Side chains at the interface of a minibinder and a DUF600 protein

The target is a DUF600 family protein from Alphaproteobacteria.

Target sequence: MSEADPHLTIARQLAQAAPAGWQKLWTEGEVGDGYSDLLFAYASPDKDRNYFVPSYEQNETIHAELAKLRDRMQQQGRAKWKHFVFTLQPDGKFNLHVDYDD

Starting minibinder sequence: NLDDAEVIAKGIRKSKGKKRVFLLVEVRSKERATLDEGAELIRREVEKQMKAKAIVKGISLPKEKTGELIIQEFLAEVEFLPLSQQ

Modelled complex:
Amino acid sequence: MSEADPHLTIARQLAQAAPAGWQKLWTEGEVGDGYSDLLFAYASPDKDRNYFVPSYEQNETIHAELAKLRDRMQQQGRAKWKHFVFTLQPDGKFNLHVDYDD
Amino acid sequence: NLDDAEVIAKGIRKSKGKKRVFLLVEVRSKERATLDEGAELIRREVEKQMKAKAIVKGISLPKEKTGELIIQEFLAEVEFLPLSQQ
């Protein structure tokens, strides 16, 4: 079975869903057992935070891929993270930042 | 008159395998929306952005701030219809 990198899948879905002209694009929130609580936003030249919502199918994919990343990181011995920020730059560079329970 | 209301979805909670979601939605307007009006504004915006037919199954009493605009933040339970019904 071919496995795309979940980071690349998330990045592609975000870029496809966001309005044109974004300078930074991200999703952030919480991934728990059997659920995800996300927001989606981008920065534009005149406003630092513009909310948007991907399509239903894009949401299905993004939620699923984030869950995969969380599960894989736990399998690698990492502590269970809950909160995250996934950021994408216009040049295609991305970053996943995770926080653990406070 | 809510024709000029701005509707902003600030968060979506999705459960694995379910077509129901909870949305945190902010409505900004010169007039206060009732729960029914809020639900309809949310339904319209969700269908537009998420590209799927939706039913608002429940809606919270909003958290409100009043200034030049009334800002109402609702938590809405939304169920999406199967693609075969779209």
């Amino acid at each position: 079975m071919s496995e795309a990198d979940p980071h690349l899948t998330i990045a592609r879905q975000l870029a496809q869903a966001a309005p044109a002209g974004w300078q930074k694009l991200w999703t952030e929130g919480e991934v728990g057992d059997g659920y995800s609580d996300l927001l989606f936003a981008y920065a534009s030249p005149d406003k630092d935070r513009n909310y948007f919502v991907p399509s239903y199918e894009q949401n299905e994919t993004i939620h699923a891929e984030l869950a995969k990343l969380r599960d894989r990181m736990q399998q690698q011995g990492r502590a269970k993270w809950k909160h995250f920020v996934f950021t994408l730059q216009p040049d295609g560079k991305f970053n996943l930042h995770v926080d653990y329970d406070d | 008159n809510l024709d000029d209301a701005e509707v902003i979805a600030k968060g979506i909670r999705k459960s694995k395998g379910k077509k129901r979601v909870f949305l945190l939605v902010e409505v900004r307007s010169k007039e206060r929306a009732t729960l029914d009006e809020g639900a309809e504004l949310i339904r319209r915006e969700v269908e537009k952005q998420m590209k799927a037919k939706a039913i608002v199954k429940g809606i919270s009493l909003p958290k409100e701030k009043t200034g030049e605009l009334i800002i109402q933040e609702f938590l809405a339970e939304v169920e999406f219809l199967p693609l075969s019904q779209q």

Every structure and binding effect described here is predicted by computation rather than measured.

Round 1. Q: What happens when the binder's first strand takes R to I at position 13, K to S at position 14 and S to V at position 15? A: Computed binding goes down, and the starting design stays. There, binder R13 forms a salt bridge with target D37, and binder K14 forms another with target E60. Losing these charge pairs may be the cost, but the variant has no reliable modelled arrangement, and the mutations cannot be judged separately.

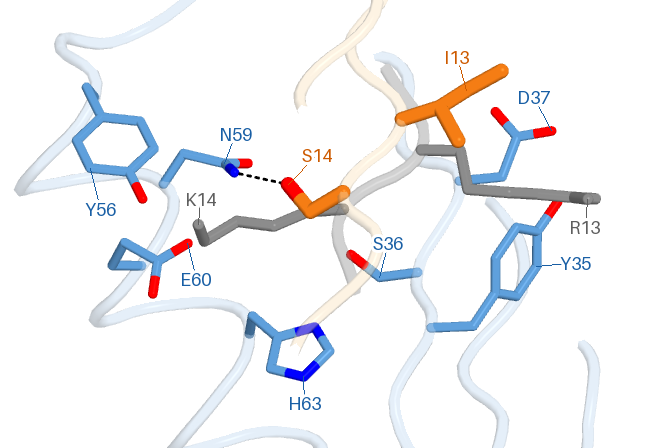
Binder R to I at position 13 and K to S at position 14 near target D37 and E60, with old side chains gray, new ones orange and target residues blue. Dashes in these pictures mark polar contacts in a single prediction; only those that persist from model to model count as bonds in the text.

Round 2. Q: What about K to L at binder position 14 alone? A: This is predicted to strengthen binding and becomes the best design so far. The backbone hydrogen bond to target S36 remains, while the side chain leaves target E60 and H63 for L38 and N59. Nonpolar packing seems to outweigh the lost salt bridge. Elsewhere, binder K18 gains a backbone hydrogen bond to target Y56, and binder M50 meets target S55.

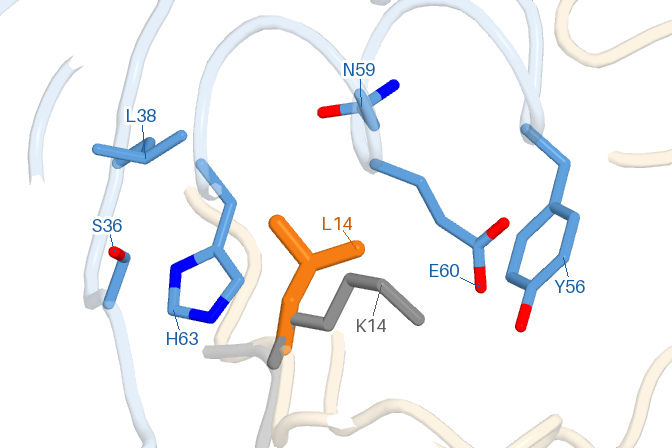
Binder K to L at position 14, with target S36, L38, N59, E60 and H63.

Round 3. Q: How does the binder fare with L to P at position 14, K to T at position 19 and F to K at position 80? A: The predicted loss is large. Binder K19, in a loop, and F80, in the fifth strand, both rest against target Y56 beforehand, and no dependable complex emerges afterward. Proline also lacks the backbone NH used in strand pairing, so any of the mutations could contribute.

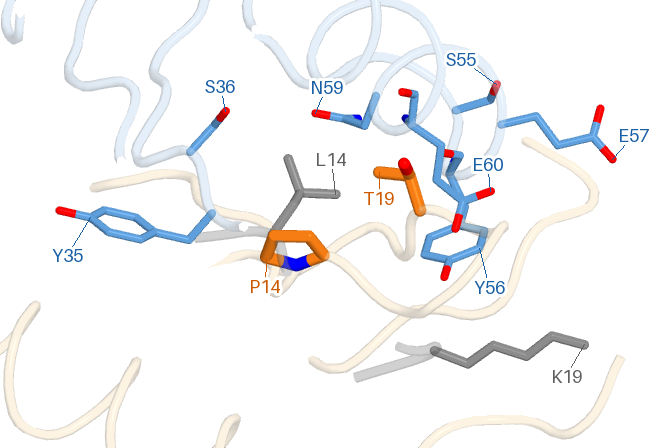
Binder L to P at position 14 and K to T at position 19, overlaid on the earlier pose beside target S36 and Y56.

Round 4. Q: What does K to A at binder position 16 do? A: Computed binding falls sharply. This loop residue shares a backbone hydrogen bond with target G34, which alanine could in principle keep. The variant cannot be placed with confidence, and the contacts do not explain why.

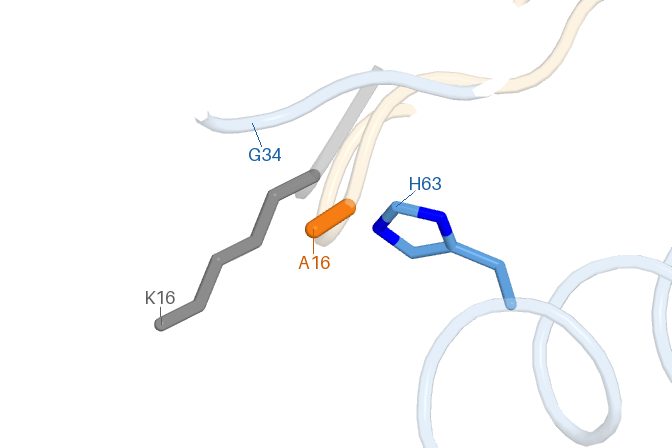
Binder K to A at position 16, near target G34 and H63.

Round 5. Q: And G to M at position 11, in the binder's first strand? A: Predicted binding is about the same, so glycine stays. Glycine only grazes target L38 and L39, whereas methionine lies against D37. Meanwhile, binder I12 shifts its packing from target L38 to F40 and V53, a rearrangement with no clear net benefit.

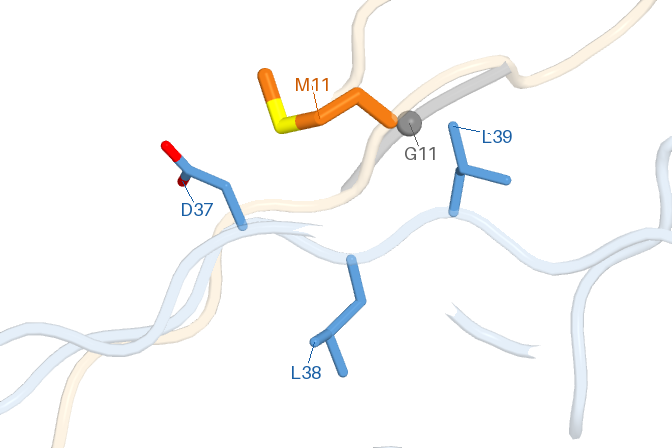
Binder G to M at position 11, with target D37, L38 and L39.

Round 6. Q: What follows from M to V at position 50, in the binder's first helix? A: It is predicted to destabilize the complex greatly. Methionine lies against target V53, S55 and Y56 and shares a backbone hydrogen bond with Y56. The variant has no trustworthy pose, perhaps because valine is shorter and its branching suits helices poorly.

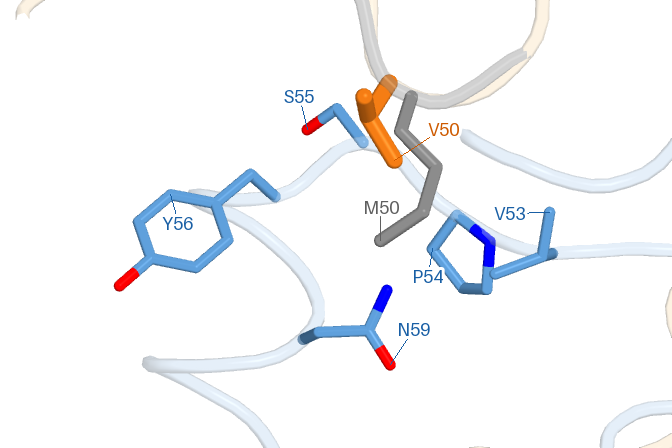
Binder M to V at position 50, overlaid on the earlier pose beside target V53, S55 and Y56.

Round 7. Q: How does K to G at binder position 19 turn out? A: The calculation strongly disfavors it. Lysine leans on target Y56, and with glycine the binder's placement becomes uncertain. Glycine removes the side chain and allows more backbone motion, which this version of the binder may be unable to absorb.

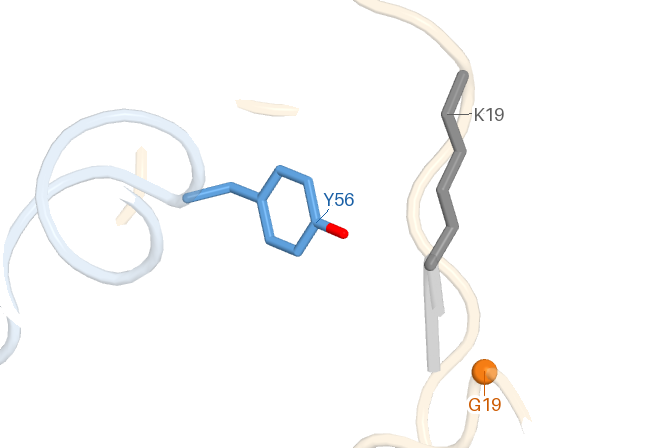
Binder K to G at position 19, overlaid on the earlier pose beside target Y56.

Round 8. Q: What if the binder takes R to M at position 13, K to V at position 18 and Q to N at position 49? A: Computed binding drops steeply, leaving no reliable pose. Methionine cannot keep the salt bridge to target D37, and asparagine may be too short for glutamine's hydrogen bond to the target V53 backbone. Valine might also disturb the loop's backbone bond to target Y56. The individual effects are unresolved.

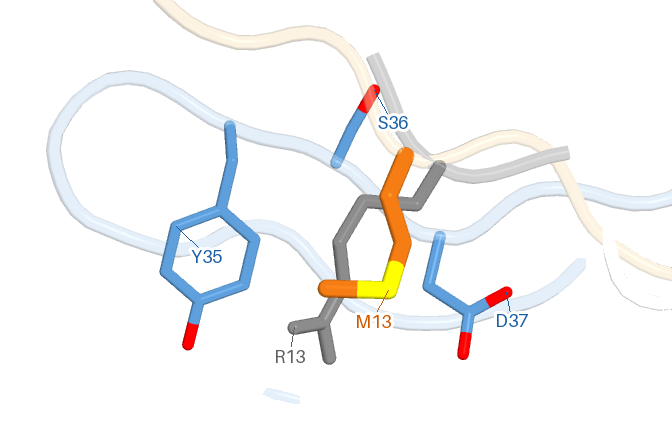
Binder R to M at position 13, with target Y35, S36 and D37.

Round 9. Q: What is the effect of I to M at binder position 12? A: It brings a large predicted loss. Isoleucine pairs with the backbone of target L38 and touches its side chain, while the methionine variant has no convincing fit. Both are nonpolar, so shape or isoleucine's preference for strands may be what matters.

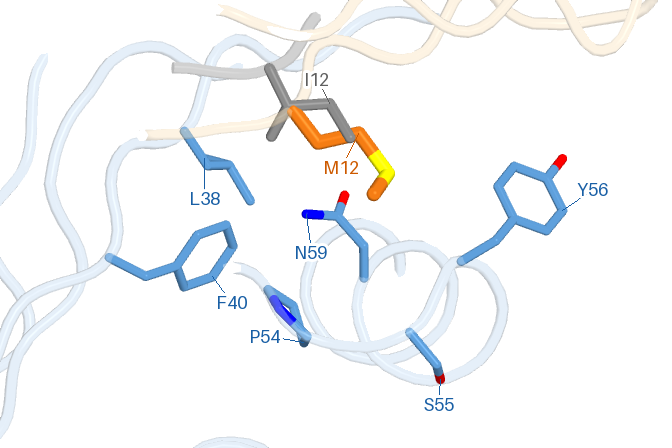
Binder I to M at position 12, near target L38 and F40.

Round 10. Q: What about Q to R at position 49, in the binder's first helix? A: This is predicted to weaken binding severely. Glutamine sits against target V53 and hydrogen bonds to its backbone. Arginine can also donate hydrogen bonds, but its length and charge may not suit the spot. No dependable structure is available to check.

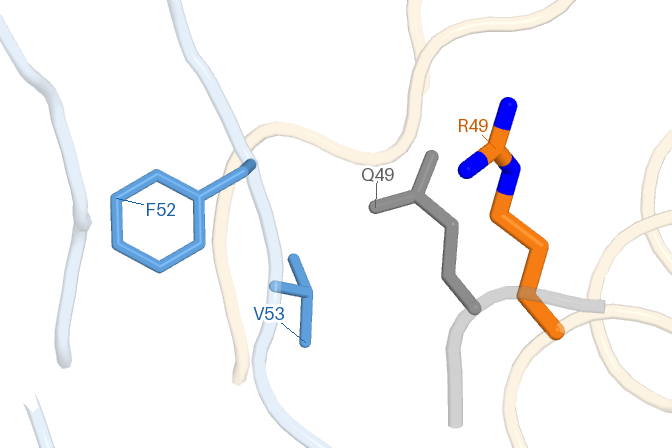
Binder Q to R at position 49, with target F52 and V53.

Round 11. Q: Where does L to G at binder position 14 lead? A: Computed binding goes far down, and the pose becomes uncertain. Glycine cannot replace leucine's packing against target L38 and N59, and its flexibility may loosen the strand where it pairs with target S36.

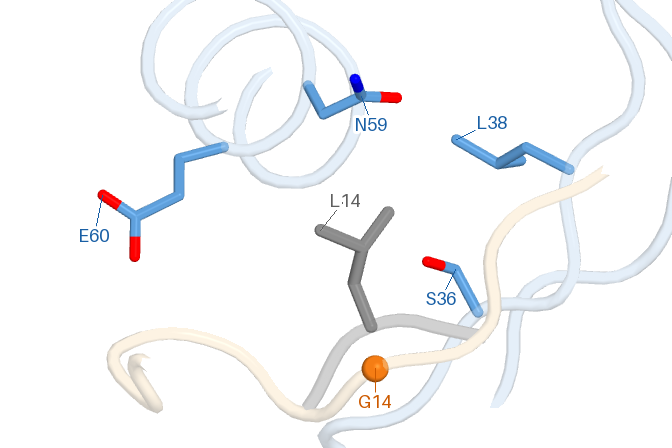
Binder L to G at position 14, with target S36, L38 and N59.

Round 12. Q: What does A to I at position 9, in the binder's first strand, do? A: It is predicted to stabilize the complex and is carried forward. Both residues touch target V53, so the partner is unchanged. The larger isoleucine probably covers that nonpolar side chain more fully, and it is well suited to a strand.

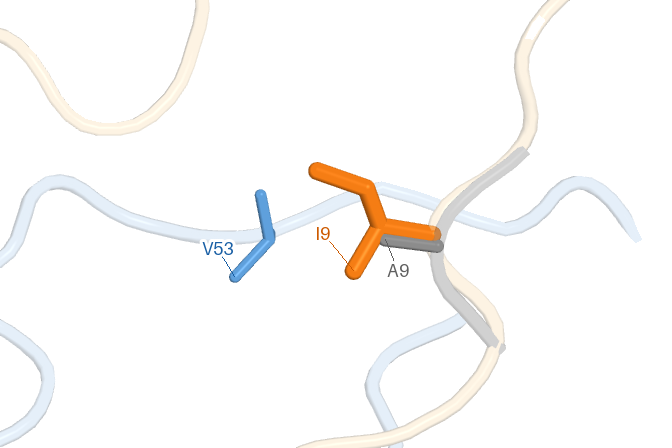
Binder A to I at position 9, beside target V53.

Round 13. Q: How does L to Q at binder position 14 compare? A: Computed binding is essentially unchanged, and leucine stays. Glutamine keeps the backbone bond to target S36 and the contact with N59, adding a hydrogen bond to the N59 backbone and packing against H63. Binder I12 also reaches target N59, but binder Q49 loses its hydrogen bond to target V53. The changes may simply cancel.

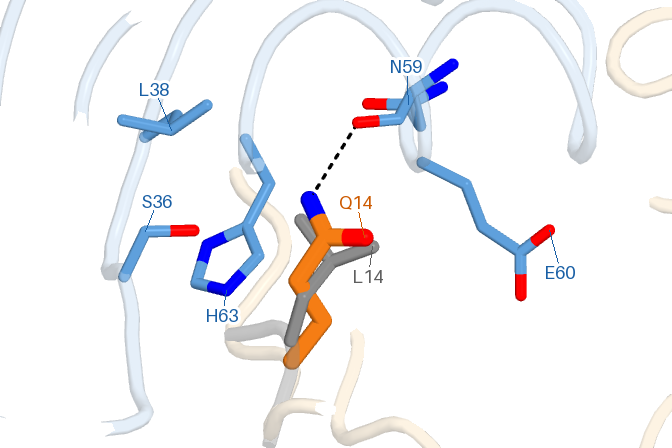
Binder L to Q at position 14, with target S36, N59 and H63.

Round 14. Q: And Q to M at binder position 49? A: It is heavily disfavored by the calculation, with no credible bound arrangement. Methionine is close to glutamine in size but cannot donate a side-chain hydrogen bond to the target V53 backbone, which suggests that the amide matters here.

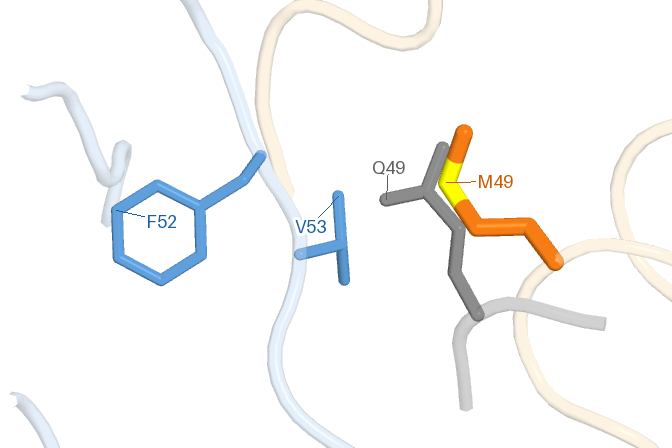
Binder Q to M at position 49, with target F52 and V53.

Round 15. Q: What comes of A to R at position 52, in a binder loop? A: The result is a predicted gain, and arginine joins the best design so far. Alanine hardly reaches target Y56, whereas arginine lies against it and forms a salt bridge with target E57. A long side chain with a positive tip plausibly suits an aromatic ring next to an acid.

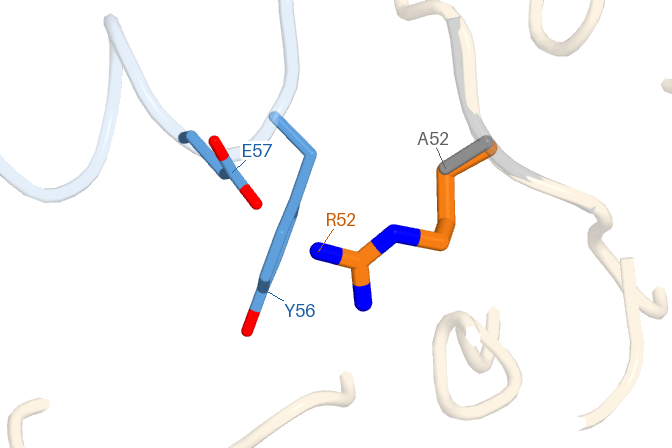
Binder A to R at position 52, with target Y56 and E57.

Round 16. Q: What does K to G at binder position 19 do in the present design? A: Predicted binding holds about level, and lysine is kept. Its packing against target Y56 gives way to a backbone hydrogen bond with that residue, and binder M50 gains contact with the same tyrosine. The mutation is very costly in round 7, so binder I9 and R52, added since, may make the interface more tolerant.

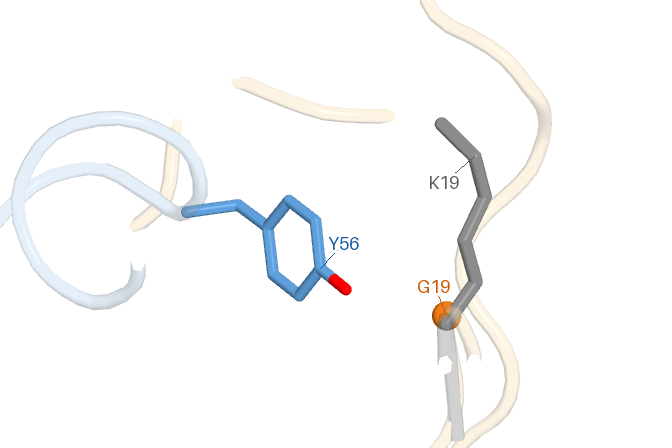
Binder K to G at position 19, beside target Y56.

Round 17. Q: What about K to E at position 10, in the binder's first strand? A: This is predicted to weaken binding greatly. Either residue touches target Y51, and the only contact lost is between binder K51 and target S55. Reversing the charge may be unfavorable against an acidic target, but the contacts alone do not explain so large an effect.

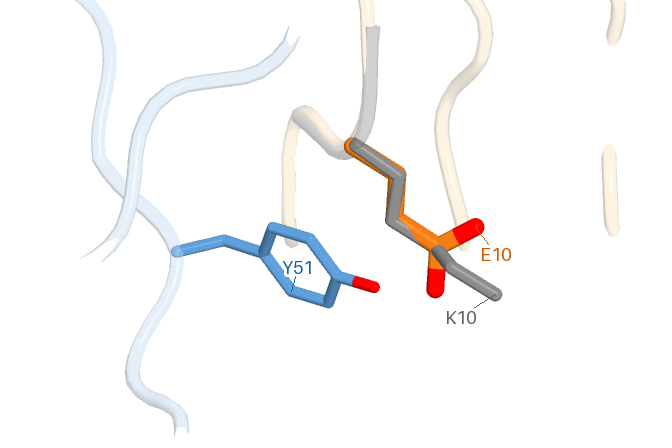
Binder K to E at position 10, beside target Y51.

Round 18. Q: How does the binder fare with S to L at position 15, K to A at position 16 and F to I at position 80? A: Computed binding goes up, and all three are carried forward. Binder L15, like serine, only brushes the target, and I80 keeps the contact with target Y56. Binder A16 retains the backbone bond to target G34 and adds packing against H63. Binder I12 moves from target L38 to F40 and V53, binder L14 trades target N59 for E60, and binder M50 leaves target S55. No single mutation can take the credit, especially as A16 alone is a large predicted loss in round 4.

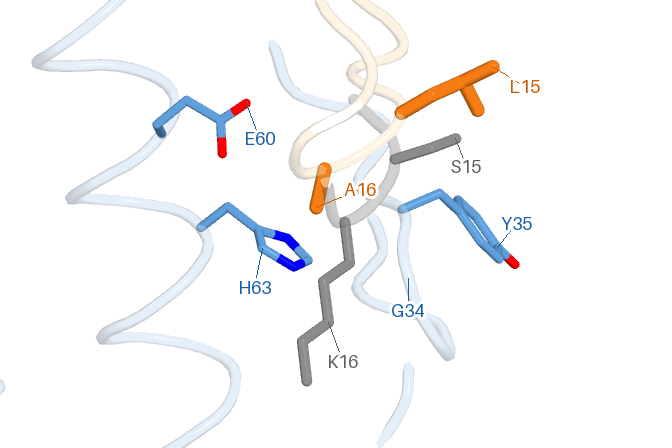
Binder S to L at position 15 and K to A at position 16, with target G34, Y35, E60 and H63.

Round 19. Q: What if the binder takes I to V at position 12, A to K at position 16 and Q to F at position 49? A: The set is predicted to destabilize the complex severely and is not kept. Valine may reach target F40 and V53 less well, lysine may crowd target H63, and phenylalanine lacks the amide that bonds to target V53. Without a reliable pose, these remain possibilities.

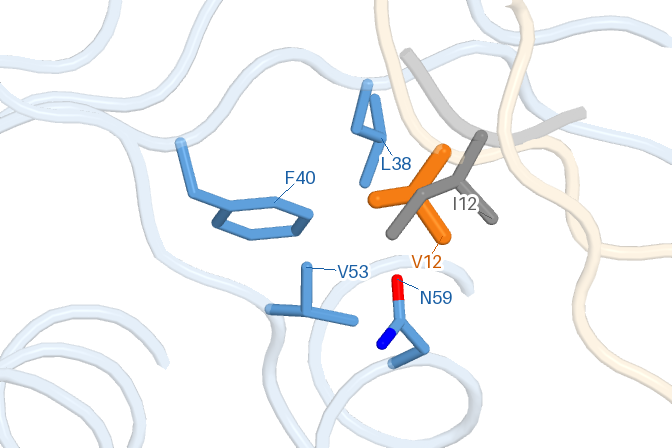
Binder I to V at position 12, with target L38, F40 and V53.

The best design overall comes from round 18, and its predicted binding is far better than that of the start. It carries A to I at position 9, K to L at position 14, S to L at position 15, K to A at position 16, A to R at position 52 and F to I at position 80.

Final sequence: NLDDAEVIIKGIRLLAGKKRVFLLVEVRSKERATLDEGAELIRREVEKQMKRKAIVKGISLPKEKTGELIIQEFLAEVEILPLSQQ

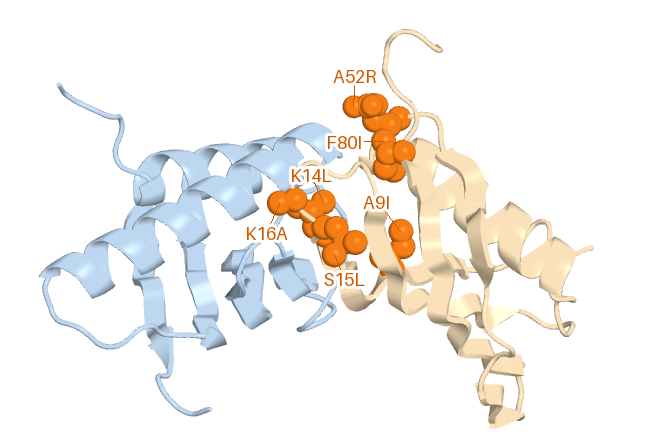
The whole final complex, with the target pale blue, the binder pale orange and side chains that differ from the start as orange spheres.

The predictions favor a binder whose first strand and adjoining loop pair with the target's backbone, joining binder positions 12, 14 and 16 to target L38, S36 and G34. Along that strand, they favor isoleucine at position 9 against target V53 and at position 12 against target F40 and V53. Position 14 does best with a sizeable uncharged side chain, leucine or glutamine, and the final leucine touches target Y56, E60 and H63. Lysine is much preferred to glutamate at position 10, beside target Y51. Binder R13 keeps its salt bridge to target D37, though it is never mutated alone.

The rest of the modelled interface centers on target V53 and Y56. Here the calculation favors binder Q49 for its amide, M50 for its reach, and R52 for its contact with both target Y56 and E57. Binder K19 and I80 complete the packing around that tyrosine.

The predictions argue against glycine at binder position 14, methionine at 12, valine at 50, glutamate at 10, and arginine or methionine at 49. Trimming the loop side chains at positions 16 and 19 depends on context: the same mutation can be a large predicted loss in one design and tolerated in another.